The target is a CarD-like/TRCF RNAP-interacting domain-containing protein from Ruminococcus.

Target sequence: MKYNIGEHVVYCSGEICLVDSIVKRSFDGINEIEYYKLIPISTNKSSYYIPCKNCKAKVRNLLTKEEIYELIDEMPNMSVQWCEDKNKRKILFHSVLRSDDYHKLIEMMHSIYVQRESQREKGKKLLAADERAMNDAERMIHQEFAFVLGISENKVEEFIEERLCK

Starting nanobody, numbered sequentially along the chain: QVQLVESGGGLVQAGGSLRLSCAASGFTSNIVAYHWYRQAPGKEREWVAAINVKDDSTHYADSVKGRFTISRDNAKNTVYLQMNSLKPEDTAVYYCNVIRRVAPGLLAEYWGQGTQVTVSA

Folding the sequences together gives this model.
């Protein structure tokens, strides 16, 4: 059994779902097979189903508190690499945002942060596409961190800053 | 997101017929199946019929076989339930249900608001 009833998982678009039950259903009208029924925490109008066997869905367990602490603690040491070609950078950021790799996501956020500060010192601002990528990444991080830590989404940035100032 | 709008419910005498429609709109790509369910007062929601989009194969609950026919119009993203020889025990709220593949290995299920069917003796 890959997932436990009552635990929460994340679909690769950043949506947090409750593993509600295992059901035997015939969604193709032909074969009954077993599915995990997933209920999004953000809505009550839809359900998701993933097969219990041979699942190819990009669904993962939530981070643990310890994993979140480790991610935050690693933020100052993560690599900063800025792709100067805006078109290549846009493709790279889109790939990172769709990945299941929070290290790459945080590295991307750090690189954008460094670039924003460098441009601000010169009286300039980031391209709109770069700001959108940062905002999308922040939203993903804030949702999961807030849920796991048991705090409001608007307190996540403060939590991160306080931990890093130690 | 998929939005579902049912229509065609109403009051009919036993032995009569009704045709329910359910129009799907929004993100309707990769719909794999349409279902009809019903729920009578004080009872659990029960499955009625299904149509598979891939091959248009149909399946029915024993209680409605031979009386109900599910069909669809692919051009309109609409599924129908033709209900003939209606009985008072067919009285229920009828729900449209859509199954959509949103990603490899991931199915989403969507429900309509339902339409009332009342069959008088």
């Amino acid at each position: 059994m890959k997932y436990n009833i009552g635990e929460h998982v994340v679909y690769c678009s950043g949506e947090i779902c409750l593993v509600d039950s295992i059901v035997k259903r015939s969604f193709d009208g032909i074969n009954e097979i077993e599915y995990y029924k997933l209920i999004p925490i953000s809505t009550n109008k839809s359900s998701y189903y993933i097969p219990c066997k041979n699942c190819k869905a990009k669904v993962r367990n939530l981070l643990t508190k310890e994993e979140i602490y480790e991610l935050i603690d690693e933020m100052p040491n993560m690599s900063v690499q800025w792709c100067e070609d805006k078109n290549k950078r846009k493709i790279l950021f889109h790939s990172v945002l769709r990945s299941d790799d929070y290290h790459k996501l945080i590295e991307m956020m750090h690189s954008i942060y460094v670039q924003r500060e460098s441009q601000r010192e010169k009286g300039k601002k980031l391209l709109a596409a770069d700001e959108r990528a940062m905002n999308d990444a922040e939203r993903m991080i804030h949702q999961e961190f807030a849920f796991v830590l048991g705090i409001s989404e608007n307190k996540v940035e403060e939590f991160i800053e306080e931990r890093l100032c130690k | 997101q998929v939005q579902l709008v049912e229509s065609g419910g109403g009051l009919v005498q036993a032995g009569g017929s009704l045709r329910l429609s359910c129009a799907a709109s929004g993100f309707t790509s990769n719909i794999v199946a349409y279902h009809w369910y019903r729920q009578a007062p004080g009872k659990e929601r029960e499955w009625v019929a299904a149509i598979n989009v891939k091959d248009d194969s149909t399946h029915y609950a024993d209680s409605v076989k031979g009386r109900f026919t599910i069909s669809r119009d692919n051009a309109k993203n609409t599924v129908y339930l033709q209900m003939n020889s209606l009985k008072p025990e067919d009285t229920a709220v009828y729900y449209c249900n859509v199954i959509r593949r949103v990603a490899p290995g991931l199915l989403a299920e969507y429900w309509g608001q339902g339409t009332q069917v009342t069959v008088s003796a």

All structures and binding effects described here were computed, and none was measured.

The first variant, L107I in the binder's CDR3, was predicted to bind far better than the starting design. With leucine, the nanobody could not be placed reliably on the target. Ile107 rested against the target's Phe27 and Tyr35 and formed a backbone hydrogen bond with its Tyr49. Isoleucine's branching favors an extended backbone, which may have helped the loop pair with a target strand. This design became the reference.

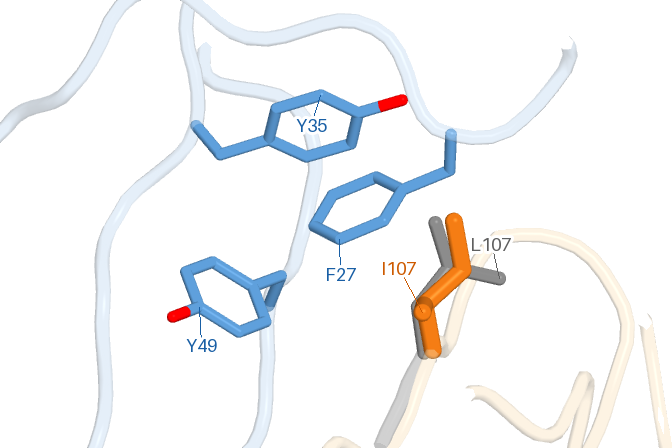
L107I near target Phe27, Tyr35 and Tyr49, with the old side chain gray, the new one orange and target residues blue. The close-ups each come from a single predicted structure, whose polar contacts are dashed; the text goes by what most predictions agree on, which may be fewer bonds.

Combining G105V, L106I and E109Y brought a large predicted loss. In the reference, the binder's Gly105 lay lightly against the target, Leu106 packed against target Tyr11 and Tyr48, and Glu109 formed a salt bridge with target Arg25. The variant had no dependable binding position. Losing the charge pair was a plausible cause, but the edits could not be separated.

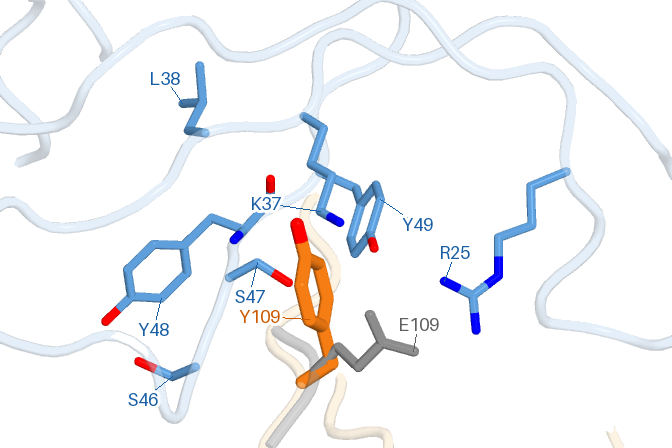
E109Y laid onto the reference pose, near target Arg25, Ser47 and Tyr49.

V102F ranked lower than the reference. Val102 in CDR3 only grazed the target's Tyr11, whereas phenylalanine packed against it. Bringing aromatic rings together often helps, so the contacts did not explain this loss.

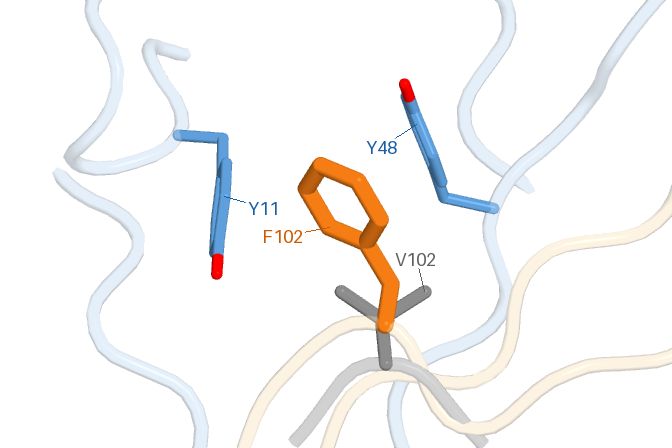
V102F beside target Tyr11 and Tyr48.

The calculation strongly disfavored V102I, L106K and Y110L together. These edits replaced CDR3 residues that had touched the target's Tyr11, Tyr48 and Ser46, and no convincing complex emerged. Putting a charged lysine where leucine had covered aromatic rings may have been costly, although the other edits could have contributed.

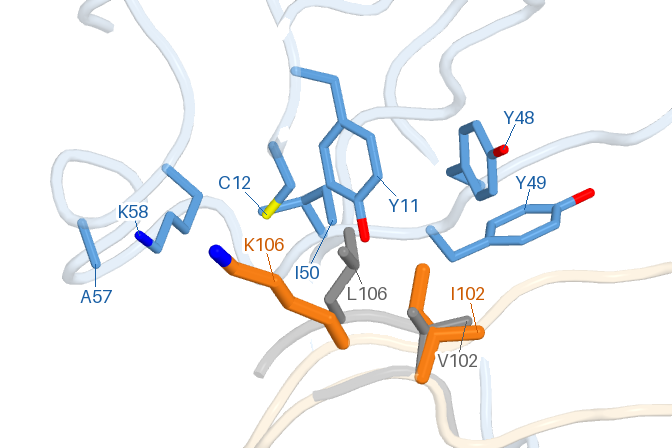
L106K and V102I with target Tyr11, Tyr48, Ile50 and Lys58.

On its own, E109A was predicted to destabilize the complex greatly. Besides its salt bridge to target Arg25, the binder's Glu109 had hydrogen-bonded to and packed against target Tyr49, while its backbone paired with target Ser47. Alanine has neither the charge nor the reach for those side-chain interactions, which probably explains why the nanobody's placement became uncertain.

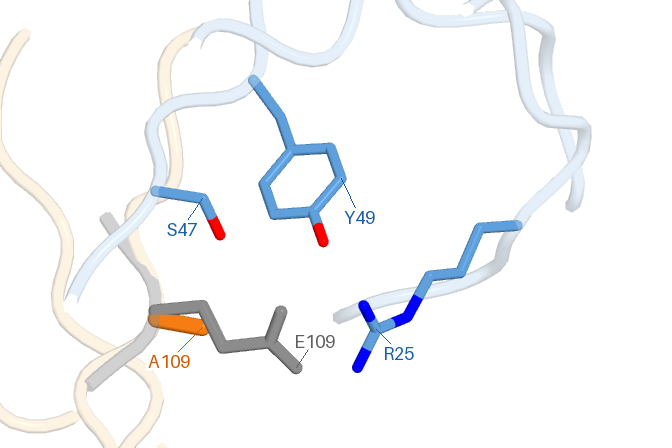
E109A superimposed on the reference pose, with target Arg25, Ser47 and Tyr49.

A variant carrying I99Y, L106A and E109L ranked far lower. In the reference, Ile99 of CDR3 had leaned on the target's Phe27. The edits enlarged that side chain, trimmed the leucine facing target Tyr11 and Tyr48, and removed the charge opposite target Arg25. The model was too uncertain to show which mattered most.

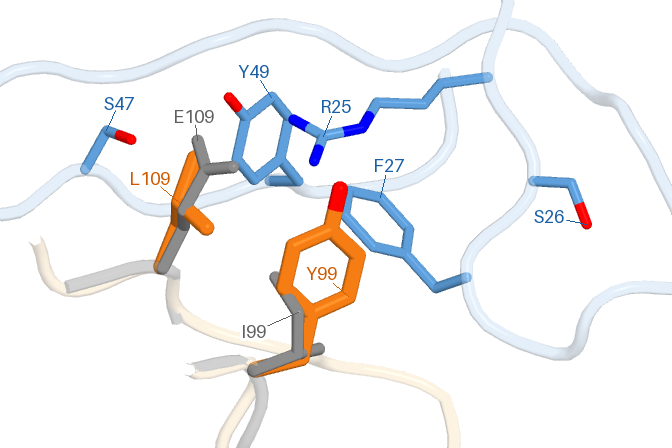
E109L and I99Y laid onto the reference pose, near target Arg25, Phe27 and Tyr49.

With I107V, the nanobody was predicted to bind worse. Valine kept the backbone hydrogen bond to target Tyr49 and the packing against Phe27, but no longer reached Tyr35. A new contact between the binder's Leu106 and the target's Ala57 did not compensate. Isoleucine's extra carbon seemed to fill this aromatic patch better.

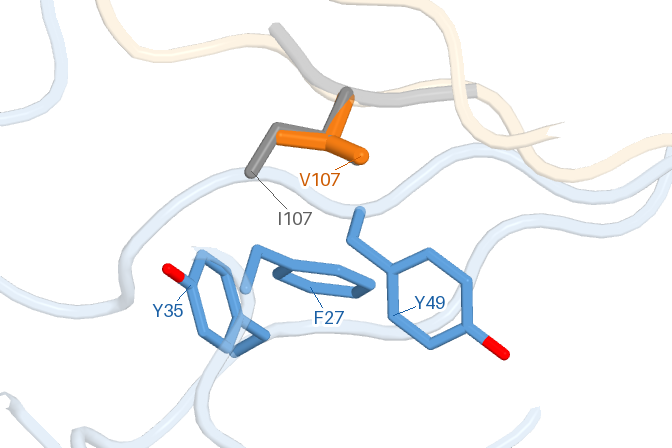
I107V among target Phe27, Tyr35 and Tyr49.

Y110K produced a predicted loss. The binder's Tyr110 had lain against the target's Ser46, while lysine only brushed that residue and its neighbor Lys45. Reduced packing may have played a part, as may placing a positive charge beside a target lysine.

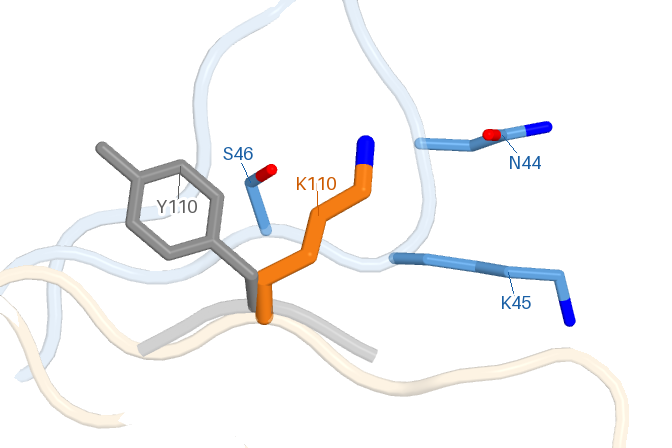
Y110K next to target Asn44, Lys45 and Ser46.

Next came V32R in CDR1 with V102A and E109L in CDR3, a combination predicted to bind far worse. The binder's Val32 and Val102 had made only glancing contact with target Phe27 and Tyr11, respectively. The variant could not be positioned with confidence, and given the E109A result, removal of the glutamate was the likeliest suspect.

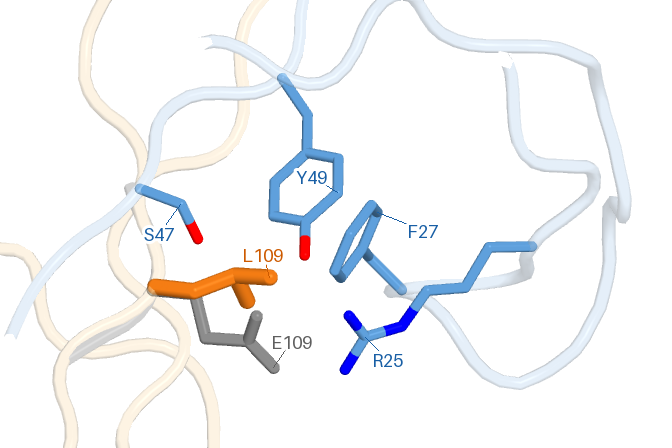
E109L overlaid on the reference pose, with target Arg25, Phe27, Ser47 and Tyr49.

A108W was heavily disfavored by the calculation. The binder's Ala108 had tucked against target Tyr48, between the CDR3 residues whose backbones bonded to that strand. With tryptophan there was no reliable binding arrangement, suggesting that its bulky rings could not fit where the chains ran so close.

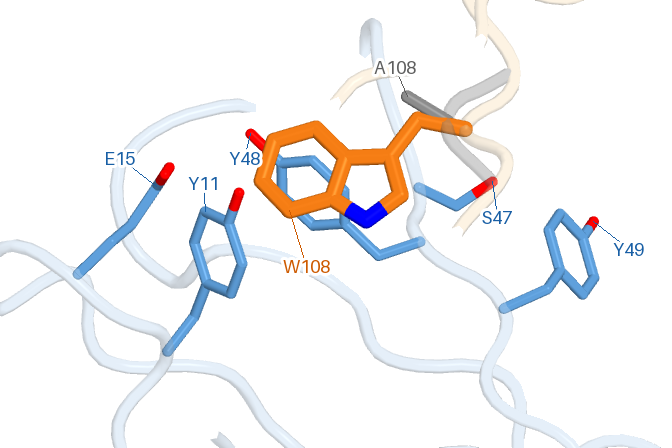
A108W laid onto the reference pose, near target Tyr11, Ser47 and Tyr48.

A large predicted loss followed L106R. Leucine had offered a nonpolar surface to the target's Tyr11 and Tyr48, and the arginine variant found no well-defined position. A long, positive side chain probably suited this largely hydrophobic patch poorly, especially with target Lys58 nearby.

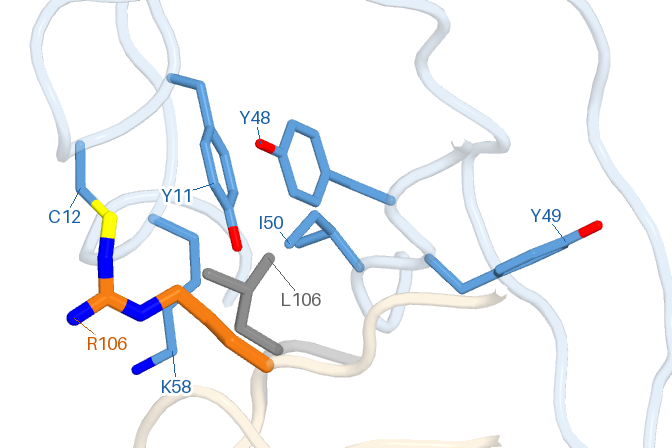
L106R with target Tyr11, Tyr48, Ile50 and Lys58.

V102I alone left the ranking essentially unchanged. Isoleucine packed against target Tyr11 and Tyr48, where valine had only skimmed Tyr11, but the added contact brought no clear benefit and the edit was not kept. This suggested that L106K, Y110L or both had driven the loss in the earlier combination containing V102I.

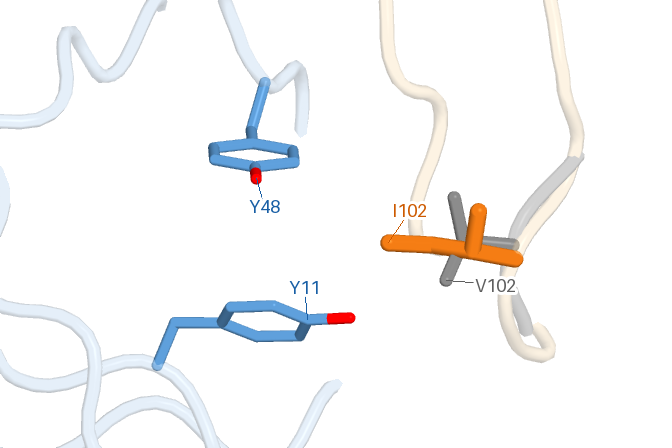
V102I beside target Tyr11 and Tyr48.

L106V was predicted to stabilize the complex. Where leucine had contacted target Tyr11 and Tyr48, valine kept Tyr11 and exchanged Tyr48 for Ile50 and the helix residue Lys58. The binder's neighboring Ile107 also gained packing against target Tyr49. A compact, strand-favoring side chain may have let the loop settle more snugly. The variant, now carrying L107I and L106V, became the reference.

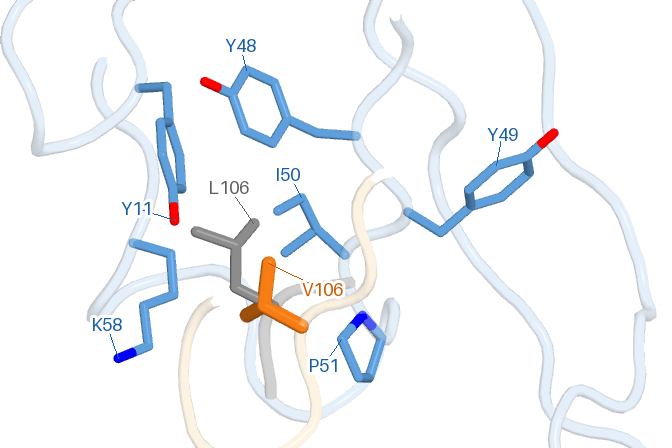
L106V among target Tyr11, Tyr48, Ile50 and Lys58.

Together, A103D, A108G and Y110M gave a predicted gain. The binder's Ala103 had scarcely reached target Lys58, whereas Asp103 hydrogen-bonded to target Tyr11. Gly108 gave up alanine's packing against target Tyr48 for a light touch on Ser47, and Met110 only grazed target Lys45 and Ser46. The new hydrogen bond may have outweighed the lost packing, or glycine may have eased the backbone's fit, but no edit was tested alone. All three were carried into the new reference.

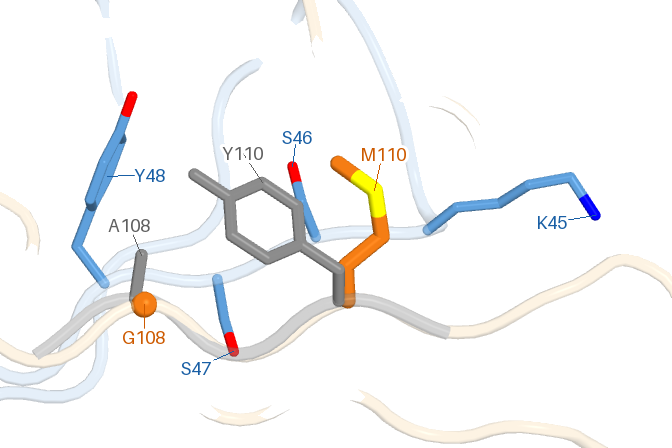
Y110M and A108G along target Lys45, Ser46, Ser47 and Tyr48.

The variant with G105F, I107T and E109L ranked far below that reference. The binder's Phe105 packed against target Pro51, which glycine had only brushed. Thr107 kept its backbone bond and its contact with target Phe27 but stopped packing against Tyr49. Leu109 retained backbone pairing and nonpolar contact, yet lost the salt bridge to target Arg25 and the hydrogen bond to Tyr49. Meanwhile, the binder's Asp103 traded its bond to target Tyr11 for a salt bridge with Lys58. The losses at 107 and 109 probably outweighed the additions.

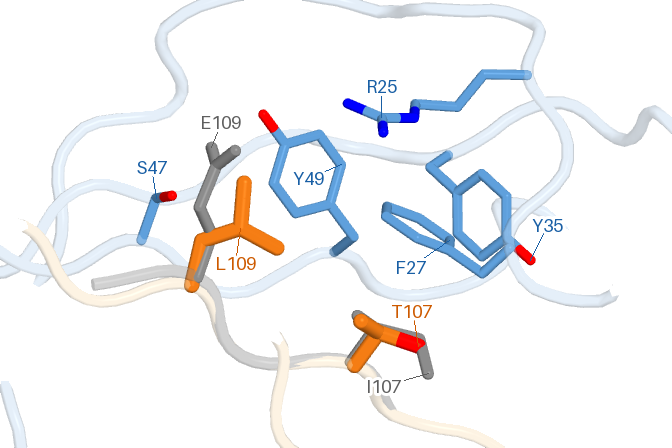
E109L and I107T near target Arg25, Phe27, Tyr35 and Tyr49.

V106W was predicted to bind worse. Tryptophan preserved valine's contacts with target Tyr11, Ile50 and Lys58 and added Pro51, while the binder's Asp103 gained a salt bridge to that lysine. The contacts alone did not account for the decline, though accommodating so large a residue may have strained the loop.

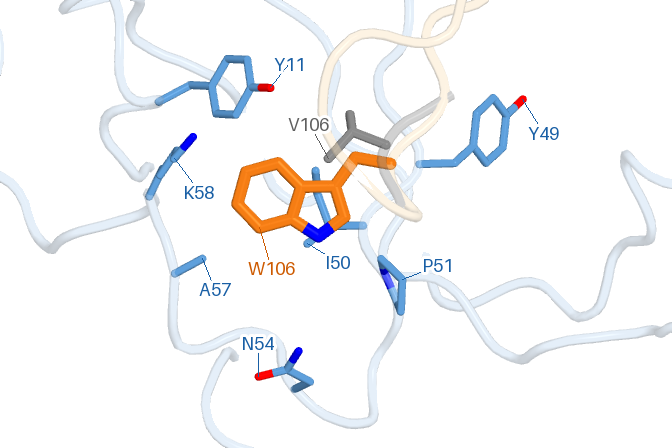
V106W with target Tyr11, Ile50, Pro51 and Lys58.

The calculation strongly disfavored E109G. Glycine maintained the backbone hydrogen bond to target Ser47, but the glutamate's interactions with Arg25 and Tyr49 disappeared. New packing between the binder's framework Trp111 and target Lys45 did not make up for them. Backbone pairing alone appeared insufficient at this position.

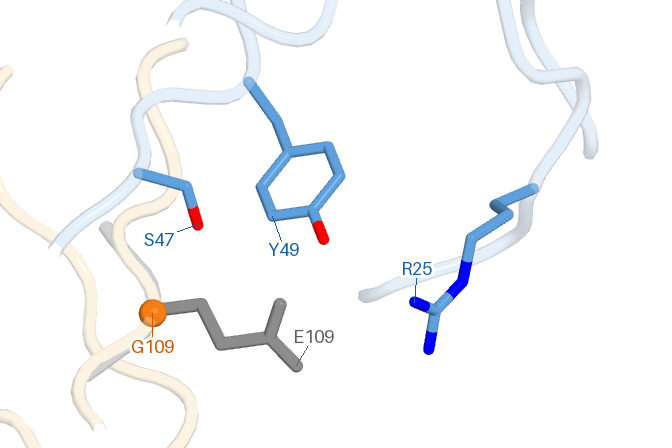
E109G with target Arg25, Ser47 and Tyr49.

The best design overall carried A103D, L106V, L107I, A108G and Y110M. It ranked far higher than the starting nanobody, and its interface was predicted with moderate confidence.

Final sequence: QVQLVESGGGLVQAGGSLRLSCAASGFTSNIVAYHWYRQAPGKEREWVAAINVKDDSTHYADSVKGRFTISRDNAKNTVYLQMNSLKPEDTAVYYCNVIRRVDPGVIGEMWGQGTQVTVSA

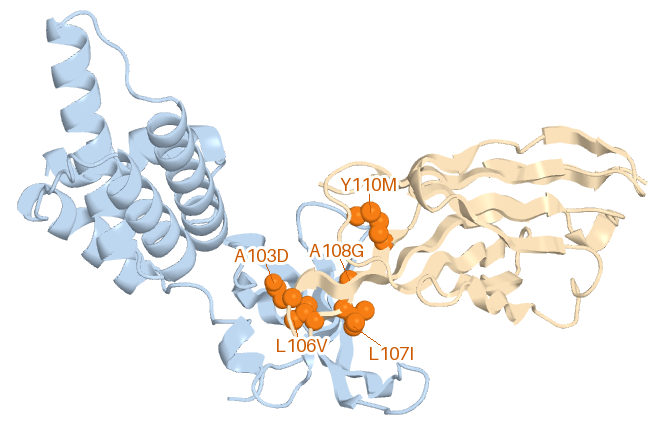
The whole final complex, with the target pale blue, the binder pale orange and side chains that differ from the start as orange spheres.

For this target, the predictions favored a CDR3 that ran alongside the strand containing target Ser47 and Tyr49. The binder's Ile107, Glu109 and framework Trp111 formed backbone hydrogen bonds with target Tyr49, Ser47 and Lys45, respectively. The clearest side-chain preference was for glutamate at 109, facing target Arg25 and Tyr49, since every variant that replaced it ranked far lower. At 107, isoleucine was favored over leucine and valine, and it joined the binder's Ile99 in covering target Phe27.

At binder position 106, the predictions favored compact, nonpolar valine against target Tyr11, Ile50 and Lys58, while valine and isoleucine served about equally at 102. Aspartate at 103, glycine at 108 and methionine at 110 were supported only as a set. The substitutions to avoid were positive charges at 106 or 110 and large aromatic rings at 102, 106 or 108, even where a ring added contact with the target.